Mutating a nanobody against the acetyltransferase Rv2170

The target is the GCN5-like protein acetyltransferase Rv2170 from Actinomycetes: MAIFLIDLPPSDMERRLGDALTVYVDAMRYPRGTETLRAPMWLEHIRRRGWQAVAAVEVTAAEQAEAADTTALPSAAELSNAPMLGVAYGYPGAPGQWWQQQVVLGLQRSGFPRLAIARLMTSYFELTELHILPRAQGRGLGEALARRLLAGRDEDNVLLSTPETNGEDNRAWRLYRRLGFTDIIRGYHFAGDPRAFAILGRTLPL

The starting nanobody, numbered sequentially along its chain, is: QVQLVETGGGLVQPGGSLRLSCTASGFTGRFSLMTWYRQAPGKQRELVAVIFPNLRLSNYTDSVRGRFTISRDNTKNMVYLQMNSLKPEDTAVYYCNVGNNESWGQGTQVTVSS

Predicted starting complex, target first:
Amino acid sequence: MAIFLIDLPPSDMERRLGDALTVYVDAMRYPRGTETLRAPMWLEHIRRRGWQAVAAVEVTAAEQAEAADTTALPSAAELSNAPMLGVAYGYPGAPGQWWQQQVVLGLQRSGFPRLAIARLMTSYFELTELHILPRAQGRGLGEALARRLLAGRDEDNVLLSTPETNGEDNRAWRLYRRLGFTDIIRGYHFAGDPRAFAILGRTLPL
Amino acid sequence: QVQLVETGGGLVQPGGSLRLSCTASGFTGRFSLMTWYRQAPGKQRELVAVIFPNLRLSNYTDSVRGRFTISRDNTKNMVYLQMNSLKPEDTAVYYCNVGNNESWGQGTQVTVSS
Repeated sequence: MAIFLIDLPPSDMERRLGDALTVYVDAMRYPRGTETLRAPMWLEHIRRRGWQAVAAVEVTAAEQAEAADTTALPSAAELSNAPMLGVAYGYPGAPGQWWQQQVVLGLQRSGFPRLAIARLMTSYFELTELHILPRAQGRGLGEALARRLLAGRDEDNVLLSTPETNGEDNRAWRLYRRLGFTDIIRGYHFAGDPRAFAILGRTLPL
Repeated sequence: QVQLVETGGGLVQPGGSLRLSCTASGFTGRFSLMTWYRQAPGKQRELVAVIFPNLRLSNYTDSVRGRFTISRDNTKNMVYLQMNSLKPEDTAVYYCNVGNNESWGQGTQVTVSS
């Protein structure tokens, strides 16, 4: 078995949306059916200017053995159809995005002055989703996906939100801290979500 | 509780320079934002400059942009305000703050006068 990182253009992500959502649901341990509820949101995100996605895929020994040269890389078709182990995507922040509006409210409630909020919102990439199947966790794939997704980005910073949870649900926190993310807001409740979230930020490039 | 001590103020001629320092103590952890404000006689306290120390982002009110520079010491909870090309209208008591702290220090007086 070999693992490859690939870029997912919008058409590929639309075609493979079910697989990407399955990775998300399994990683978060949400109930089956959550995929269908989240799909319209992910489809809307794909259409945002500057949206970008990457995936980790698994190529089997049988697929490798079919190559004429066993040292050759899998074809683009083989990679685009390979089982998905992980997915990450994001897009540049912009006025009118619900996440940005929520974060601005959170910053205001936390006492940030208008000049600080304006500066922070000027140039950022939102790391919107980053998920690894449970069986593929602990192998550095989360870091590899984040680094590939963010490579070459021109924004000043990357921002993200993550639930404030305990135990093994904190694997994402260890990753973000290792990547140098720091707190901007803690304990924030997005509209309609009872969970507390942190807003984390990190200077680009990584 | 957070304690804030501002230093470095003084009397200076127009066109001169001063460097203000701020020490924040009595807290645990790191602040995501550090700020400078000023208050002239008979006026409300106004924001002058902000810095996100961990994101290397800063911003300024229009009246000081290009003349003032906010910075910090990464190894300490200290923030600085370098003030160049000072004008009489910069005369004020200058205060720093951190995070969403609602308490203020004593401030440091800056007087720009011929």

All structures and binding effects described here are computed predictions, not measurements.

The first mutant, F to L at position 52 in CDR2, registers a predicted loss of affinity. The binder's F52 rests on the target's helical F112, A116 and L120, whereas leucine no longer reaches L120. The smaller side chain probably leaves this hydrophobic patch underfilled. The starting design remains the template, the best design so far.

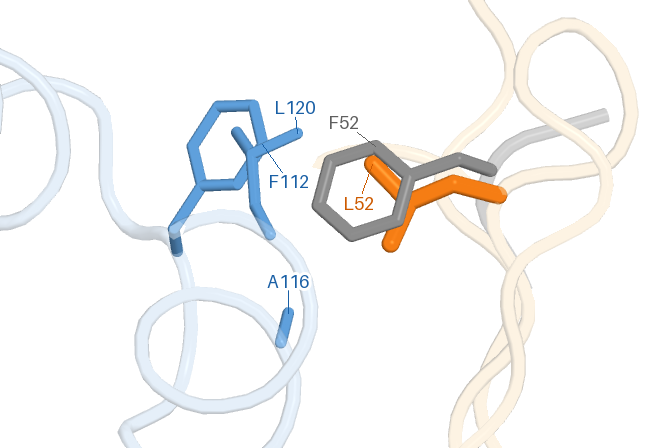
F to L at position 52 beside the target's F112, A116 and L120, with the old side chain gray, the new one orange and target residues blue. These views use one predicted model apiece and draw its polar contacts as dashes; the text follows the consensus of the predictions, so the two can differ.

For the mutant combining L to E at position 33 in CDR1 with L to T at position 55 in CDR2, predicted affinity declines sharply. In the template, L33 touches the target's F112, P113 and A116, while L55 lies against its N157, G201 and R202. The mutant cannot be placed with confidence. Polar groups may be unwelcome at these sites, but the mutations' effects cannot be separated.

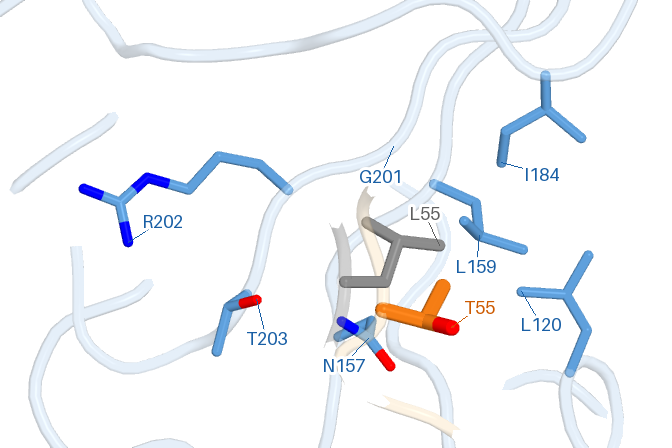
L to T at position 55, laid onto the template's pose, near the target's N157, G201, R202 and T203.

Computed affinity following L to V at position 55 turns out far lower, again without a reliable binding pose. Valine is hydrophobic, so polarity is not needed to upset this site. Like threonine, it is short and branches close to the backbone, and it may fail to reach the target strands as leucine does.

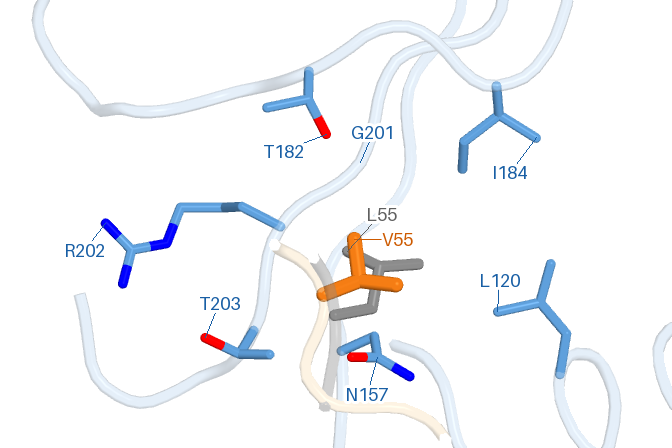
L to V at position 55 near the target's N157, G201, R202 and T203.

Consider S to G at position 32 in CDR1. It is predicted to hurt binding badly. Serine only grazes the target's F112, D183 and I184, and glycine keeps no lasting contact. The binder's N100 gains a hydrogen bond to the backbone of target S110, but its L55 loses one to target T203. Added loop flexibility may explain why so small a side chain matters.

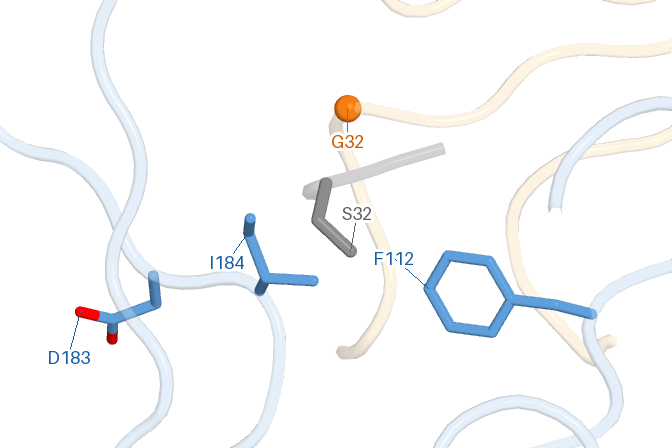
S to G at position 32 near the target's F112, D183 and I184.

The mutation N to Q at position 54 in CDR2 registers a predicted gain in affinity. Both amides lean on the target's strand residue T182. Glutamine's extra methylene may allow a more comfortable fit, though the contacts show no difference. This mutant becomes the template.

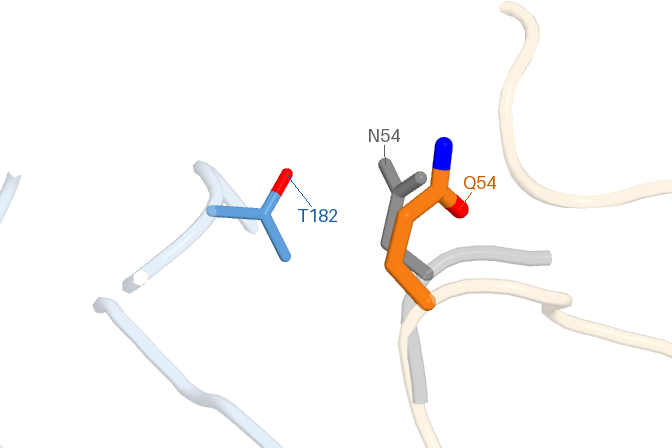
N to Q at position 54 beside the target's T182.

For the mutant with G to P at position 99 in CDR3, modelled affinity improves. Glycine has no stable contact, whereas proline meets the target's loop residues G111 and F112. The binder's N100 also settles against target S110, and its framework L47 against target R114. Proline plausibly adds nonpolar surface while stiffening CDR3, and it joins Q54 in the template.

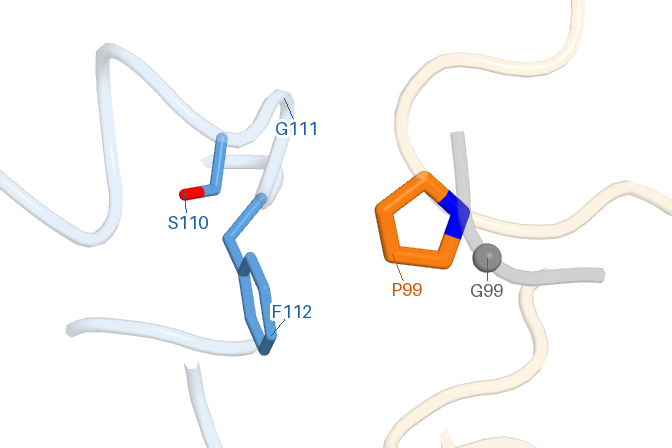
G to P at position 99 beside the target's S110, G111 and F112.

Predicted affinity following N to G at position 100 in CDR3 turns out about the same. Asparagine lies against the target's S110 and hydrogen-bonds to its backbone, while glycine merely brushes S110 and G111. The asparagine's contacts seem to contribute little, and the template is unchanged.

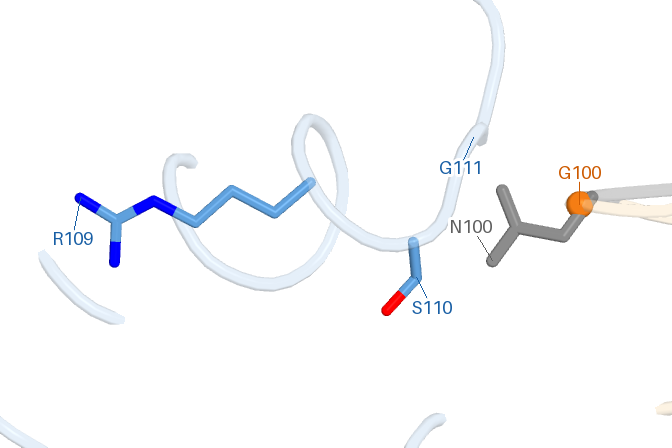
N to G at position 100 near the target's R109, S110 and G111.

Take L to F at position 55. It is expected to weaken binding. In the current template, leucine fits against the target's I184, G201 and R202. Phenylalanine keeps I184 and R202 but exchanges G201 for T203. With valine also disfavored, the site appears to select for leucine's shape rather than hydrophobicity alone.

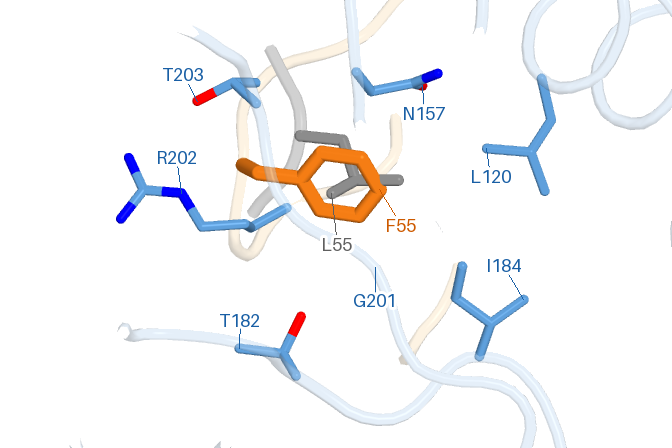
L to F at position 55 near the target's I184, G201, R202 and T203.

The mutation F to G at position 52 registers a large predicted loss of affinity. Contact from this position to the target's F112, A116 and L120 vanishes, and the binder shifts. Its L33 leaves target A116, and its L57 leaves target L120 and N157. The aromatic ring apparently helps to seat its neighbors as well.

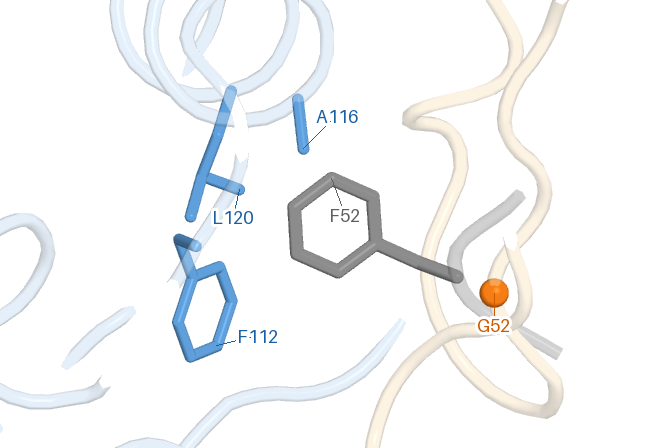
F to G at position 52 near the target's F112, A116 and L120.

For the mutant with L to F at position 57 in CDR2, computed affinity falls steeply. Leucine spans the target's R119, L120, D156 and N157. Phenylalanine gives up D156 and N157 and meets A116 instead, while the binder's F52 loses target A116 and L120. The new ring seems to compete with F52 for the same surface.

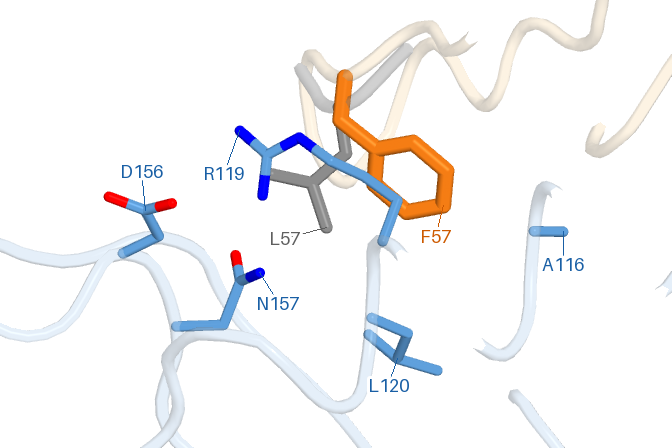
L to F at position 57 among the target's A116, R119, L120, D156 and N157.

Modelled affinity following R to S at position 56 in CDR2 is essentially unchanged. Arginine touches the target's T203, and serine makes no steady contact. Neither the length nor the charge appears necessary here, and the template retains R56.

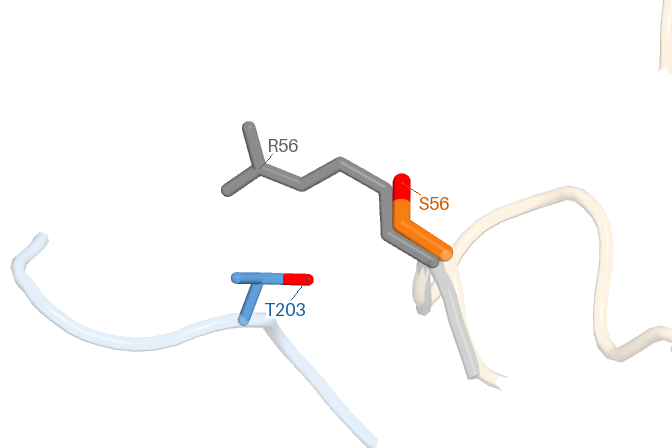
R to S at position 56 near the target's T203.

Now consider L to A at position 33. It makes little predicted difference to binding. Alanine keeps the target's F112 but lets go of P113 and A116. Meanwhile the binder's S32 reaches F112, its T35 reaches P113, and its N100 forms a backbone-to-backbone hydrogen bond with target S110. These contacts may offset the lost bulk. The template keeps L33.

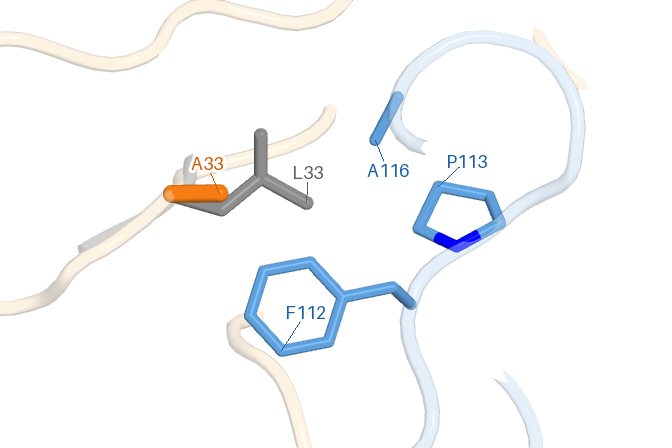
L to A at position 33 beside the target's F112, P113 and A116.

Pairing R to S at position 30 with S to P at position 32, both in CDR1, registers a predicted gain in affinity. Arginine only skims the target's T182, and its replacement has no regular contact. At position 32, proline gives up the hydrogen bond that serine makes in this template to the backbone of target I184, but nestles against both I184 and F112. A firmer loop would fit the poor result with glycine, though neither mutation can be credited alone. Both enter the template.

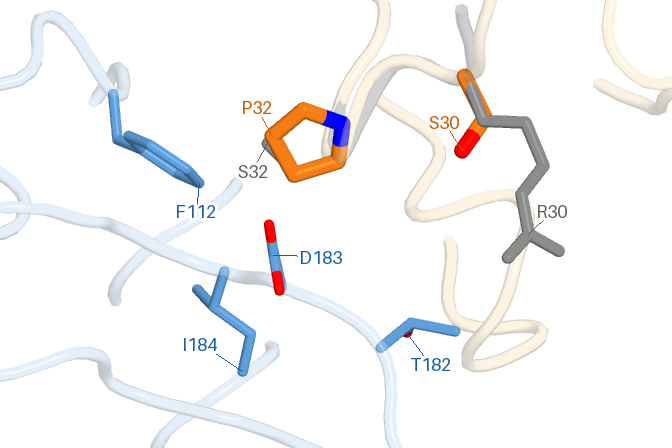
S to P at position 32 and R to S at position 30 near the target's F112, T182, D183 and I184.

For the mutant with F to A at position 52, predicted affinity declines. Alanine holds none of the ring's contacts with the target's F112, A116 and L120, and the binder's S58 loses its backbone hydrogen bond to target R119. New hydrogen bonds from the binder's R56 to target D156 and N157 apparently cannot make up for the uncovered patch.

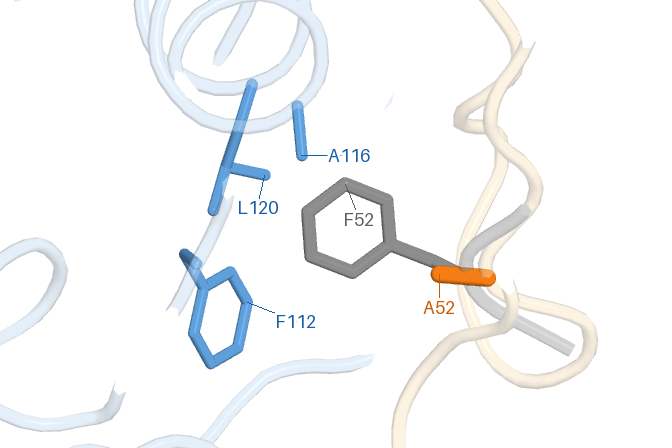
F to A at position 52 near the target's F112, A116 and L120.

Computed affinity following N to G at position 100, now on the template carrying S30 and P32, again stays about level. Glycine replaces asparagine's contacts with a backbone-to-backbone hydrogen bond to the target's S110, which needs no side chain. The template keeps N100.

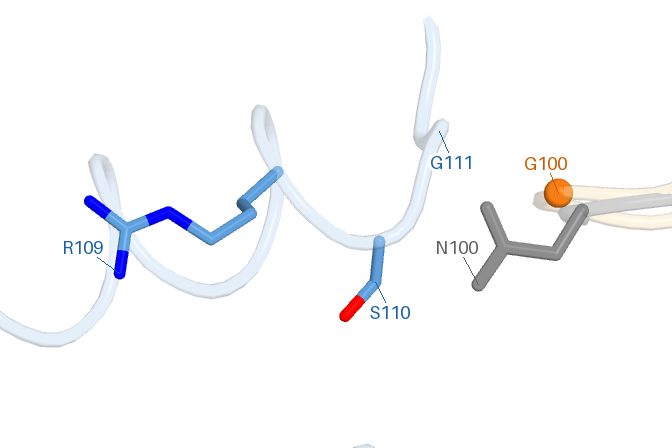
N to G at position 100 beside the target's R109, S110 and G111.

Take N to F at position 59 in CDR2. It is predicted to harm binding greatly. Asparagine sits against the target's L115 and R119 and hydrogen-bonds to the L115 backbone. Phenylalanine cannot make that bond and extends onto target A116, while the binder's L33 loses A116 and its V50 loses both L115 and A116. The ring probably crowds out existing packing.

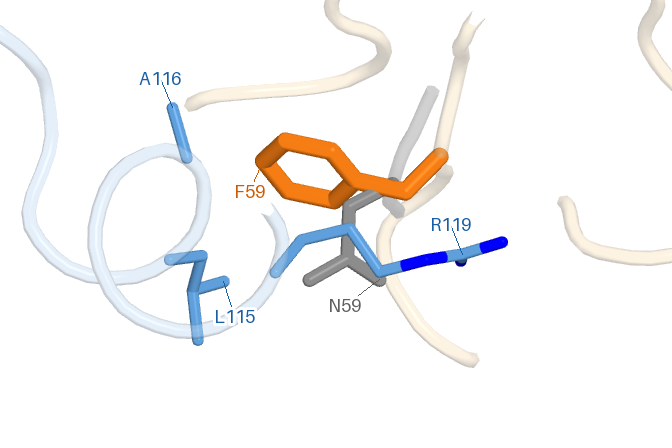
N to F at position 59 beside the target's L115, A116 and R119.

Combining R to P at position 56 with N to S at position 101 in CDR3 registers a large predicted loss of affinity. In the template, R56 scarcely meets the target's T203 and N101 has no persistent contact, yet the mutant yields no dependable pose. Since serine is tolerated at position 56, proline may distort the CDR2 backbone, although a role for S101 cannot be excluded.

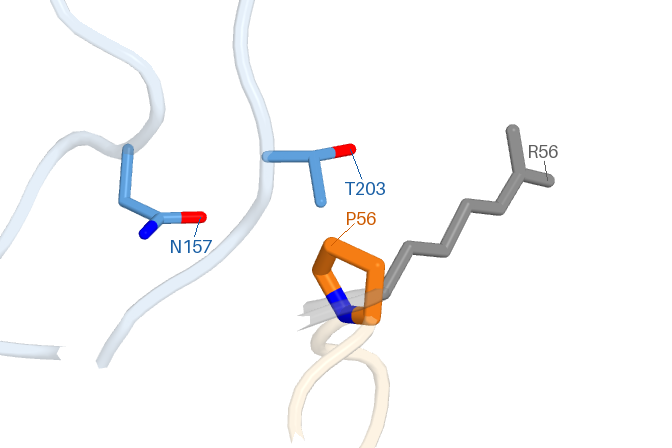
R to P at position 56 near the target's N157 and T203.

For the mutant with L to P at position 57 and S to P at position 58, both in CDR2, modelled affinity drops sharply. P57 retains the target's R119 and D156 but not L120 or N157. P58, lacking an amide hydrogen, loses serine's backbone hydrogen bond to target R119. The binder's R56 gains hydrogen bonds, but its F52 and P99 both leave target F112. The paired prolines probably reshape the loop, and their separate effects are unknown.

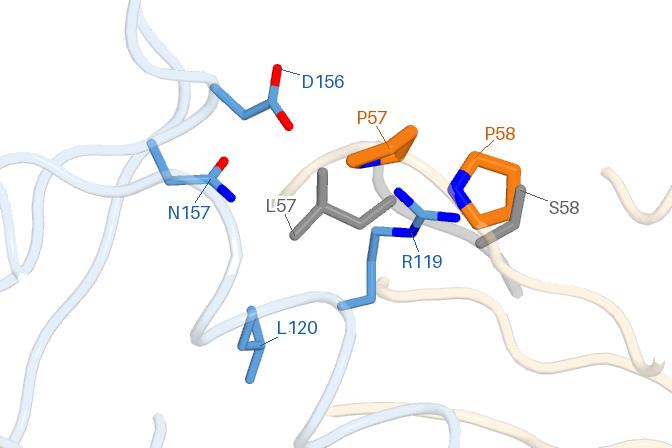
L to P at position 57 and S to P at position 58 near the target's R119, L120, D156 and N157.

The best design carries R to S at position 30, S to P at position 32, N to Q at position 54 and G to P at position 99. It has a confidently modelled interface and is predicted to bind far better than the starting nanobody.

Its sequence is: QVQLVETGGGLVQPGGSLRLSCTASGFTGSFPLMTWYRQAPGKQRELVAVIFPQLRLSNYTDSVRGRFTISRDNTKNMVYLQMNSLKPEDTAVYYCNVPNNESWGQGTQVTVSS

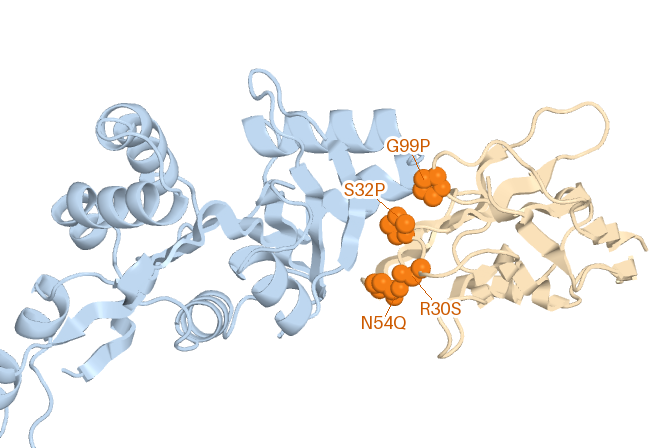
The final complex, with the target pale blue, the binder pale orange and side chains that differ from the start as orange spheres.

The predictions favor a binder whose CDR2 fits closely over the target's F112 to L120 stretch and the neighboring strands. On the binder, position 52 calls for a large hydrophobic side chain, with phenylalanine the best tried. Positions 55 and 57 prefer leucine, and position 59 does better with a small hydrogen-bonding amide than an aromatic ring. Glutamine is favored at 54. Proline suits position 99 and, alongside S30, position 32, both bordering the target's F112. The binder's L47 and V50 add packing on target L115 but are untested, while positions 33, 56 and 100 tolerate smaller residues.

The changes to avoid are shrinking position 52, short branched side chains at 55, aromatic rings at 55, 57 or 59, and glycine at 32. Prolines at 56 to 58 are also suspect, though they are tested only in double mutants.